# Notebook: substitutions in a 68-residue minibinder against a Roadblock/LC7 domain protein

The target is a Roadblock/LC7 domain-containing protein from a Chloroflexia bacterium.

Target sequence: MDTRLPDGNDKRTAVPRFLPPSLLMPNYQNRLRTIGRQLDLNGYRSIIVLQVDGGFIVRAVNRRTRKMELIEFSDADFPDRMIAATDARGDGERPESPSTLAPTGYEDMFRAIGRRLDHILARNVVIAEGQTALLVTGQKGEPDSGVEAFESVLDLIAITELLDEAFRLRASEQRTEERES

Starting binder sequence: MKKVDKEFAIEVLRRLIKIVKNSPDNSPEKRKKRRPFFSELFPEFDDDDPEVKEAQKELLKALYKKLK

Structure prediction before any mutation:
Amino acid sequence: MDTRLPDGNDKRTAVPRFLPPSLLMPNYQNRLRTIGRQLDLNGYRSIIVLQVDGGFIVRAVNRRTRKMELIEFSDADFPDRMIAATDARGDGERPESPSTLAPTGYEDMFRAIGRRLDHILARNVVIAEGQTALLVTGQKGEPDSGVEAFESVLDLIAITELLDEAFRLRASEQRTEERES
Amino acid sequence: MKKVDKEFAIEVLRRLIKIVKNSPDNSPEKRKKRRPFFSELFPEFDDDDPEVKEAQKELLKALYKKLK
Repeated sequence: MDTRLPDGNDKRTAVPRFLPPSLLMPNYQNRLRTIGRQLDLNGYRSIIVLQVDGGFIVRAVNRRTRKMELIEFSDADFPDRMIAATDARGDGERPESPSTLAPTGYEDMFRAIGRRLDHILARNVVIAEGQTALLVTGQKGEPDSGVEAFESVLDLIAITELLDEAFRLRASEQRTEERES
Repeated sequence: MKKVDKEFAIEVLRRLIKIVKNSPDNSPEKRKKRRPFFSELFPEFDDDDPEVKEAQKELLKALYKKLK
């Protein structure tokens, strides 16, 4: 179907009128998930995520060209990028992640990390991927209560545990939604 | 283009140095986990930029130095 042709113009072709409010929140979970999905779609590796004022700058190595690229993600762009990613799922094909630390892709890993960052009230976050571990650093807690640093070095075992926890949480949420119907 | 890449690398390294200096836990086990990771964070800049190389050296010094 073309964009506005009559022969596909019933109510089923309407763009979804809303996303759940939790998917539109500018929290780390949603922003890092979106970054991860874009990295997976474009076949990047060796990722560094630097949070800056108003968004993120991501260094990524293009697997095909082997060139280092800097990608900017403005906070204002994330709602539109979430909608576009949802629309593209019908393609169904994504390059597999080249990273041994992210066996199911950066999207899943960054979503799980983002959820934890939200829990600790993180700010000024840096995520850096090394050969055998992922570094997640920043400041945590209330902005006015002094600077408390955090540093997590996540090897593959720790990342696997993080992903397993995220899977169990999603499965639990699915059962709750089924009970309410 | 390379100037932007250099500024990015230096900012990342500055933040990491600040985190290490402010970390309350600098145990031998934690230093051992950090060491191989931090020594090769920006290998692609080694030949091109002495400022990035010096910042990496400062990060390694901070990782190994135990402040009282």

Every structure and every outcome here is computed; no measured affinity supports any of them.

## Round 1: R15F and K33R

The starting design is the first incumbent. On the binder's first helix, Arg15 packs on target residues Leu50 and Val126, and its side chain hydrogen-bonds to the backbone of target Gln51. Lys33, on the second helix, only grazes target Val153. R15F swaps a long charged side chain for an aromatic one; K33R keeps the positive charge.

Together the substitutions are predicted to be strongly damaging, and the incumbent stays. The model finds no dependable placement for the variant, so there are no new contacts to read. Phenylalanine cannot replace arginine's side-chain hydrogen bond, which may contribute.

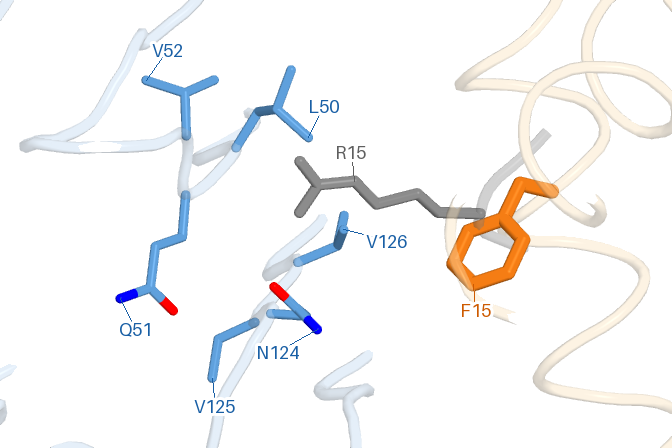
Close-up of R15F, laid onto the earlier design's pose, with the old side chain in gray, the new one in orange and target residues, including Leu50, Gln51 and Val126, in blue. In every panel, a dashed line is a polar contact in that particular model; a bond that most other predictions lack is treated as absent in the text.

## Round 2: F37W and F38Y

Both positions lie on the binder's second helix. Phe37 packs on target Ala128, Glu129, Gly130, Ala133 and Leu135, while its neighbor Phe38 packs on target Leu135. Both substitutions keep an aromatic ring.

The pair is predicted to be tolerated: binding comes out about the same, and the incumbent is kept. Trp37 covers the same five target residues as Phe37 did. Tyr38 gives up the packing on Leu135 and hydrogen-bonds to target Glu151 instead, a polar exchange that may balance the loss.

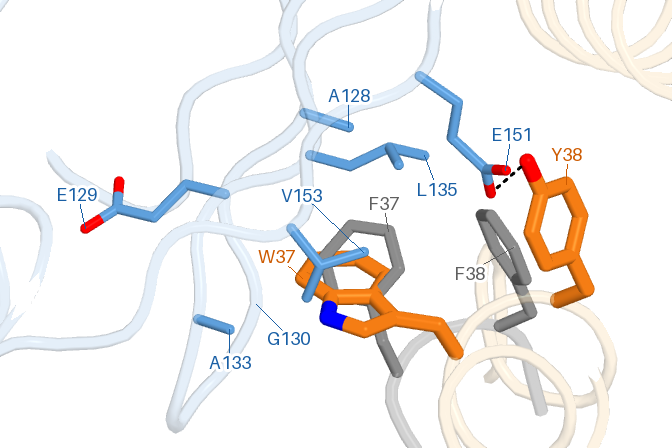
Close-up of F37W and F38Y beside target residues Ala128, Gly130, Leu135 and Glu151.

## Round 3: F37Y and E44Q

Phe37 is tested again, now as tyrosine, which adds a polar hydroxyl to the ring. The second substitution falls in the loop after helix 2, where Glu44 forms a salt bridge with target Arg59 and packs on target Met68. Glutamine is similar in size but uncharged.

Predicted affinity decreases sharply, and the incumbent stands. No trustworthy pose emerges. The lost charge pairing with Arg59 is a plausible contributor, but the two changes cannot be separated.

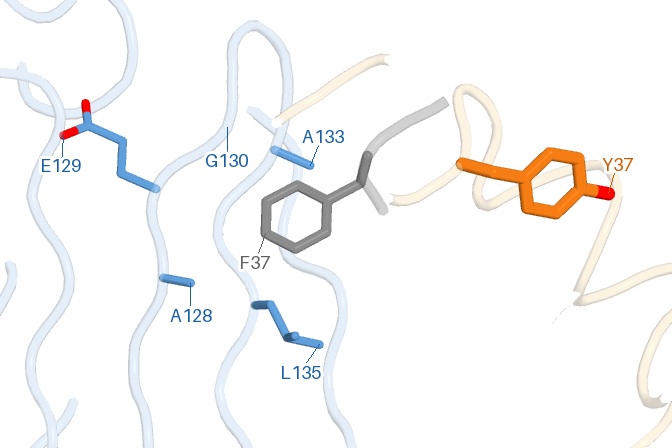
Close-up of F37Y, laid onto the earlier design's pose, near target residues Ala128, Glu129, Gly130, Ala133 and Leu135.

## Round 4: V12L and R15K

Val12 sits on helix 1 against target Ile48 and Leu50, one turn before Arg15 with its packing and its hydrogen bond to the Gln51 backbone. V12L enlarges an aliphatic side chain; R15K retains the charge but changes the group that carries it.

The double variant is predicted to bind much worse, so it is not carried forward. Its position on the target is unresolved. Since leucine is as greasy as valine and lysine as positive as arginine, hydrophobicity and charge alone do not explain the drop; side-chain size and shape may matter.

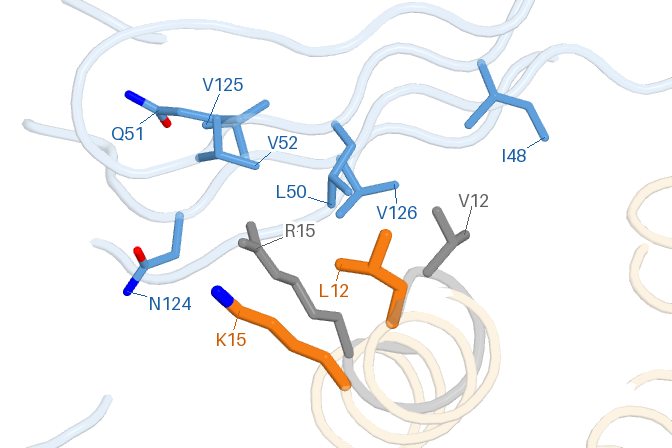
Close-up of V12L and R15K, laid onto the earlier design's pose, near target residues Ile48, Leu50, Gln51 and Val126.

## Round 5: F8L and V12M

Phe8, on helix 1, packs on five target residues: Ile48, Leu50, Ile57, Arg59 and Leu70. Val12 shares Ile48 and Leu50 with it. Both replacements are hydrophobic, but F8L removes an aromatic ring and V12M brings in a longer, more flexible chain.

Predicted binding is far weaker, and the incumbent remains. The model offers no reliable pose. Leucine has less surface than phenylalanine with which to cover this broad patch, which may be part of the reason.

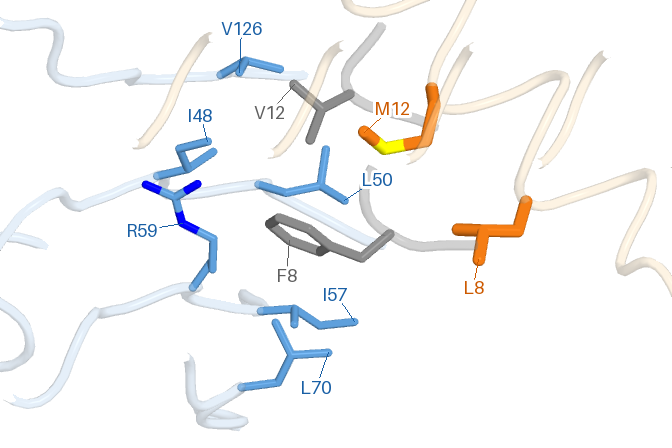
Close-up of F8L and V12M, laid onto the earlier design's pose, near target residues Ile48, Leu50, Ile57, Arg59 and Leu70.

## Round 6: R15A and F45L

Arg15 is cut back to alanine, removing nearly all of the side chain that reaches Leu50, Val126 and the Gln51 backbone. In the loop after helix 2, Phe45, which packs on target Met68, becomes leucine.

This combination is predicted to be severely damaging and is set aside. With no well-defined interface to inspect, the cause stays open; alanine can supply neither the reach nor the hydrogen bond of arginine, and the part played by F45L is unknown.

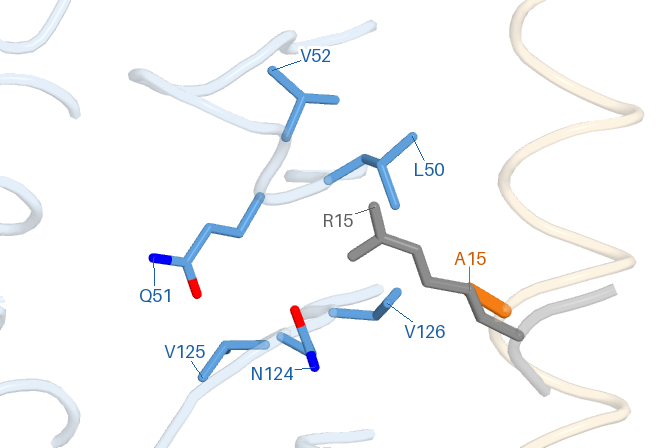
Close-up of R15A near target residues Leu50, Gln51, Asn124 and Val126.

## Round 7: V12N and F45K

The same loop position, Phe45 against target Met68, is now given a charged lysine. On helix 1, Val12 becomes asparagine, placing a polar amide where valine meets target Ile48 and Leu50.

Predicted affinity falls by a large margin, leaving the incumbent in place. The variant has no convincing docked position. Both substitutions put polar groups against hydrophobic target side chains, a likely mismatch, though neither is tested alone.

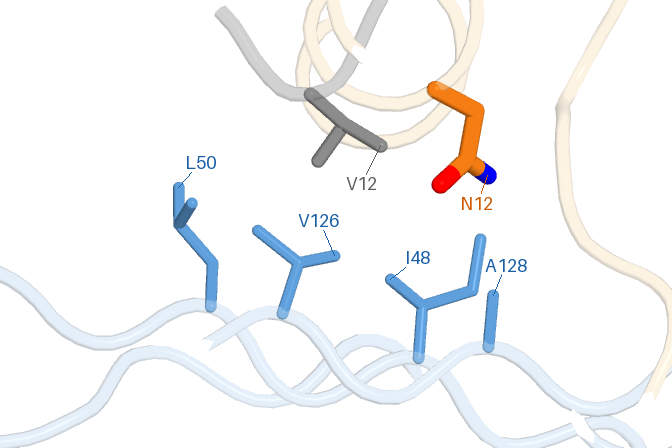
Close-up of V12N, laid onto the earlier design's pose, near target residues Ile48, Leu50, Val126 and Ala128.

## Round 8: K18R and F37E

Lys18, on helix 1, has only marginal contact with target Gln139, and K18R preserves its charge. F37E is more drastic: the ring packed on target Ala128, Glu129, Gly130, Ala133 and Leu135 gives way to a negatively charged side chain.

The pair is predicted to bind far worse and is dropped. Its pose cannot be trusted. A likely factor is that Glu37 would put a negative charge beside target Glu129 and in a largely nonpolar pocket.

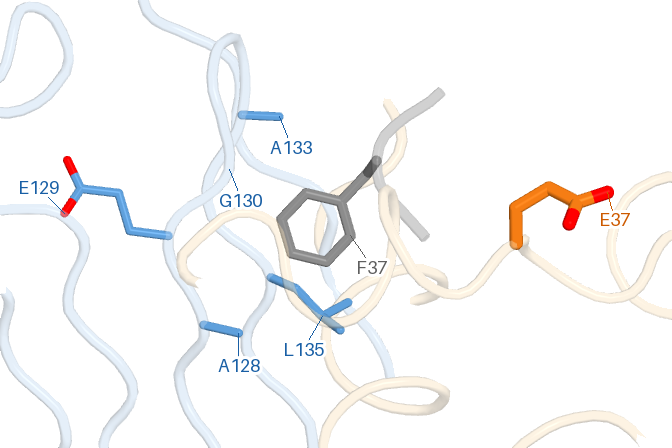
Close-up of F37E, laid onto the earlier design's pose, near target residues Ala128, Glu129, Gly130, Ala133 and Leu135.

## Round 9: V12A

This substitution stands alone. Val12 packs on target Ile48 and Leu50, and alanine keeps the site nonpolar while making it smaller.

Even so, V12A is predicted to be highly damaging, and the incumbent holds. The model no longer places the binder with any certainty. Because nothing else changes, the loss belongs to this position; reduced hydrophobic cover over Ile48 and Leu50 is the simplest inference.

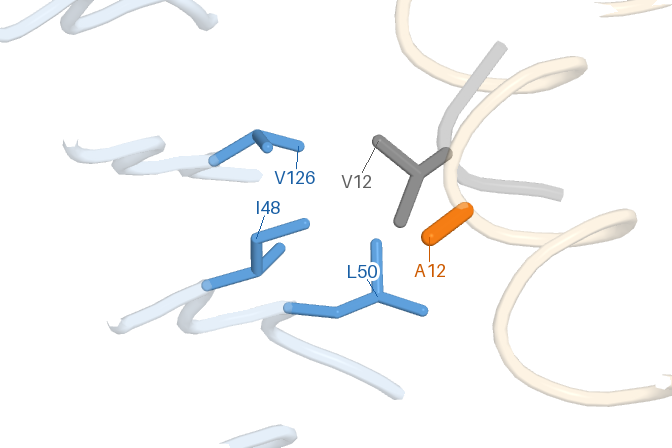
Close-up of V12A near target residues Ile48, Leu50 and Val126.

## Round 10: D5M

Asp5, near the start of helix 1, packs on target Met68. D5M replaces its negative charge with a long, flexible, nonpolar side chain.

The single substitution is predicted to be advantageous, and the design carrying it becomes the incumbent. Met5 still packs on Met68 and now reaches target Arg59 and Leu70 too, while Phe37 loses its contact with target Ala133. A hydrophobic side chain probably suits Met68 and Leu70 better than a charged one.

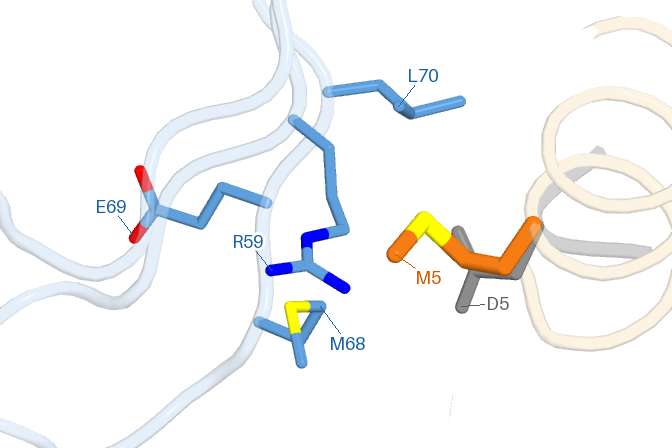
Close-up of D5M, with the old binder laid onto the new pose, near target residues Arg59, Met68, Glu69 and Leu70.

## Round 11: R15F and R34Y

R15F returns with a different partner. In the current incumbent, Arg15 packs on target Pro20, Leu50 and Val126 and hydrogen-bonds to the Gln51 backbone. Arg34, on helix 2, packs on target Glu151 and forms a salt bridge with it.

Predicted binding is weaker, so the incumbent is unchanged. This time there is a pose: Phe15 packs on target Asn124, Val126 and Gly138, and Tyr34 on Leu135, Glu151 and Val153. Ser23 gains a hydrogen bond to Glu151, and Phe37 recovers Ala133. The new contacts apparently do not make up for the lost salt bridge and backbone hydrogen bond.

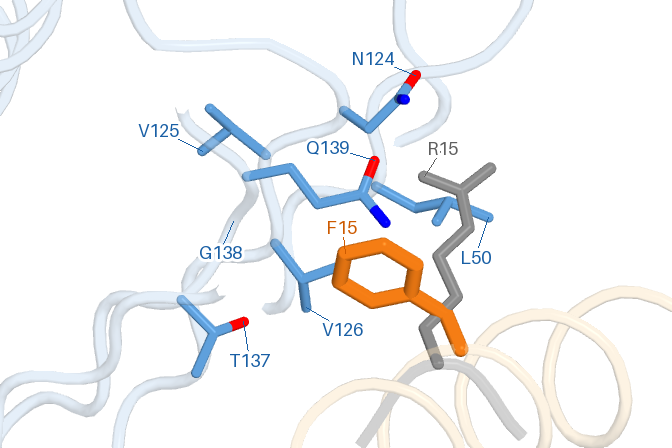
Close-up of R15F near target residues Leu50, Asn124, Val126 and Gly138.

## Round 12: I19V and S23L

Ile19, late in helix 1, packs on target Thr137, Gly138 and Ala149. Ser23, in the loop between the helices, has no lasting contact with the target. I19V trims an aliphatic side chain; S23L turns a small polar one into a larger hydrophobic one.

The pair is predicted to bind better and becomes the incumbent. Val19 keeps all three contacts, and Leu23 packs on target Ala149, Phe150 and Glu151. Elsewhere, Asn22 gains a backbone hydrogen bond with Ala149, while Arg34 loses its salt bridge with Glu151 and Val12 its packing on Leu50. Leu23's added hydrophobic contact is a reasonable explanation, but the pair is not separated.

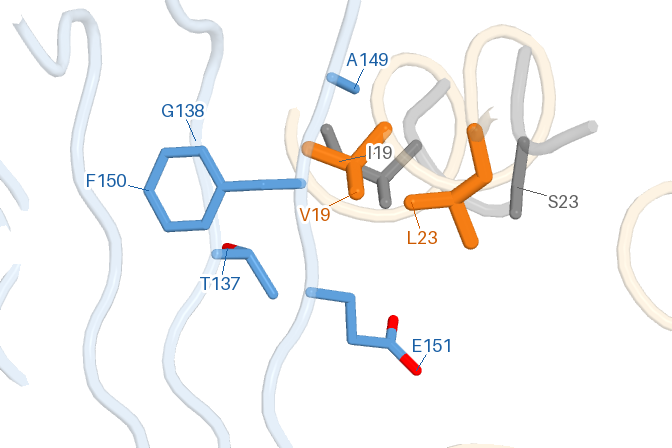
Close-up of I19V and S23L near target residues Thr137, Gly138, Ala149, Phe150 and Glu151.

## Round 13: V12L

In this incumbent, Val12 makes only light contact with target Ile48, Leu50 and Val126. V12L, seen earlier beside R15K, is now tried alone.

It is predicted to be damaging, and the incumbent stays. Leu12 packs on Ile48 and Val126, and Arg34 even regains its salt bridge with Glu151. Against that, Met5 loses target Glu69, and binder Glu7 loses target Val15 and Phe18. The larger side chain may disturb its surroundings more than its own packing repays.

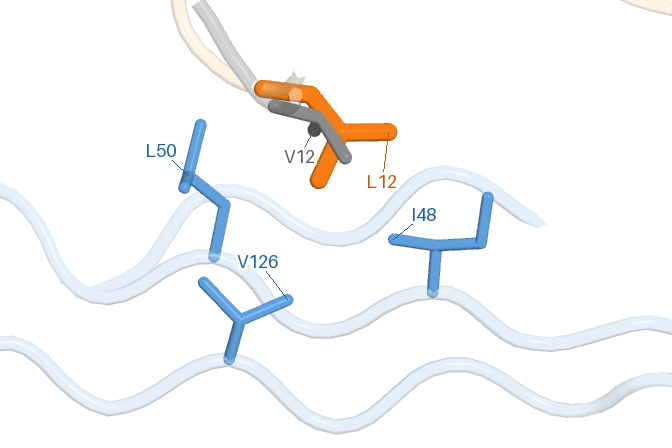
Close-up of V12L near target residues Ile48, Leu50 and Val126.

## Round 14: P24F

Pro24 follows Leu23 in the loop and lies only at the edge of target Glu148 and Ala149. P24F introduces a large aromatic ring.

Predicted affinity decreases, and the substitution is not kept. Phe24 finds no steady partner on the target. Asn22 loses its backbone hydrogen bond with Ala149, and Lys33 a salt bridge with target Asp155. The ring seems to bring no compensating contact for these losses.

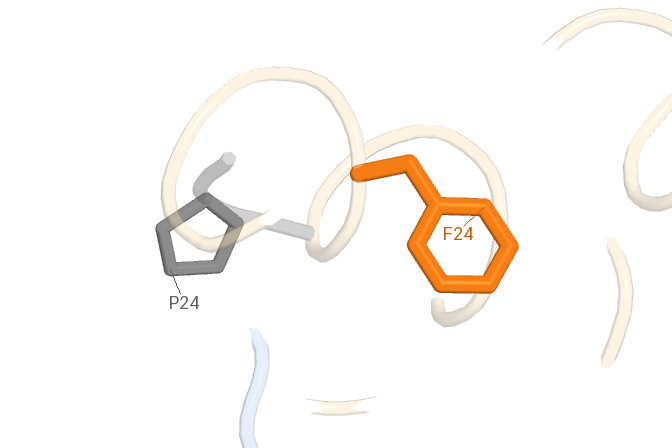
Close-up of P24F, with the old binder laid onto the new pose and no target residue close enough to be drawn.

## Round 15: F8W and L23P

Phe8 packs on target Phe18, Ile48, Leu50, Ile57, Arg59 and Leu70; F8W keeps it aromatic but makes it bulkier. Leu23, packed on target Ala149, Phe150 and Glu151, becomes proline.

Together they are predicted to be profoundly damaging, and the incumbent survives. No credible pose is available. Tryptophan may be too large for the site that holds Phe8, and proline is smaller than leucine, but the contacts cannot apportion the effect.

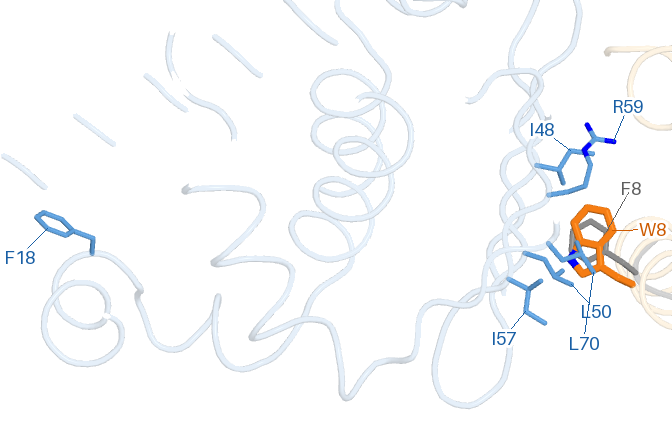
Close-up of F8W near target residues Phe18, Ile48, Leu50, Ile57, Arg59 and Leu70.

## Round 16: R15Q and P36A

Arg15 now hydrogen-bonds through its side chain to the backbones of target Phe18 and Gln51 and packs on Pro20, Leu50 and Val126. Pro36, on helix 2, packs on target Gly130 and Leu135. R15Q gives a shorter, uncharged polar side chain; P36A gives a smaller nonpolar one.

Predicted binding is stronger, and this design becomes the incumbent. Locally, contacts shrink: Gln15 keeps only Val126, and Ala36 has no steady partner. But the whole pose shifts, restoring Val12's packing on Leu50 and Arg34's salt bridge with Glu151, while Met5 loses Arg59 and Glu7 loses Val15 and Phe18. The regained contacts may help; which substitution is responsible remains unknown.

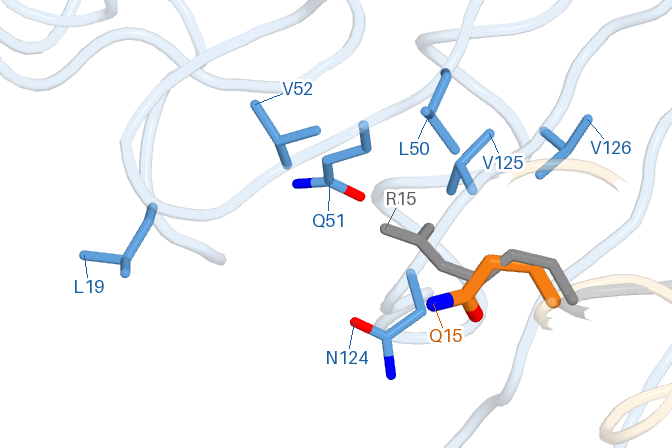
Close-up of R15Q near target residues Leu50, Gln51, Asn124 and Val126.

## Round 17: F8H and V19Q

Phe8 packs on target Ile48, Leu50, Ile57, Arg59 and Leu70, and Val19 on Thr137, Gly138 and Ala149. F8H retains an aromatic ring but makes it polar; V19Q exchanges a compact aliphatic side chain for a longer polar one.

The pair is predicted to bind far worse, and the incumbent is retained. The model cannot settle on a placement. Polar groups are probably a poor match for the hydrophobic patch around Phe8, although V19Q may share the blame.

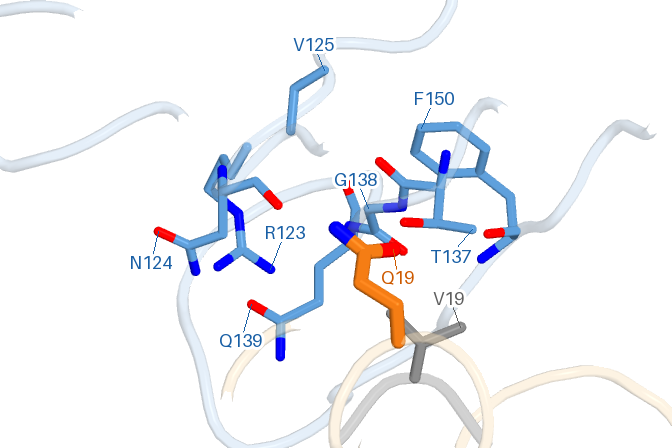
Close-up of V19Q, laid onto the earlier design's pose, near target residues Asn124, Thr137, Gly138 and Phe150.

## The final design

The overall best is the incumbent from round 16, which carries D5M, R15Q, I19V, S23L and P36A. It is predicted to bind far better than the starting design.

Final binder sequence: MKKVMKEFAIEVLRQLIKVVKNLPDNSPEKRKKRRAFFSELFPEFDDDDPEVKEAQKELLKALYKKLK

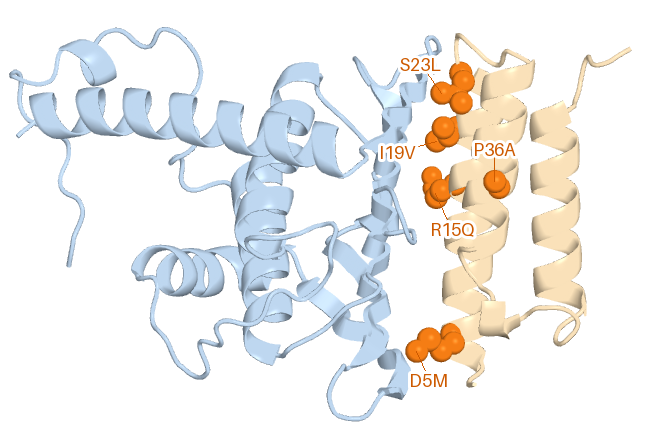
The whole final complex, with the target in pale blue, the binder in pale orange and the side chains that differ from the start as orange spheres.

## What this target wants from a binder

The predictions favor a hydrophobic face on helix 1. Position 5 favors methionine over aspartate beside target Met68 and Leu70. Position 8 favors phenylalanine: leucine, tryptophan and histidine all appear in much weaker designs, though always with a partner substitution. Position 12 gives the clearest warning, since alanine and leucine each do worse alone; valine's intermediate size seems to suit Ile48 and Leu50.

Farther along, a compact aliphatic residue at 19 and leucine at 23 appear in the favored design, but their separate contributions are unknown. Phenylalanine at 24 is best avoided. At 15, glutamine is accepted alongside P36A, whereas phenylalanine, lysine and alanine occur only in weaker pairs.

On helix 2, position 37 favors a large aromatic residue. Tryptophan is tolerated there, while the tyrosine and glutamate versions fail in combination with other changes. Arg34 facing target Glu151 and Glu44 facing target Arg59 offer matching charges worth keeping, though neither is tested alone. Phe45 also looks worth keeping near Met68, with the same doubt. Overall, the predictions advise against placing polar groups on the hydrophobic patches, and against assuming that a bigger side chain will bind better.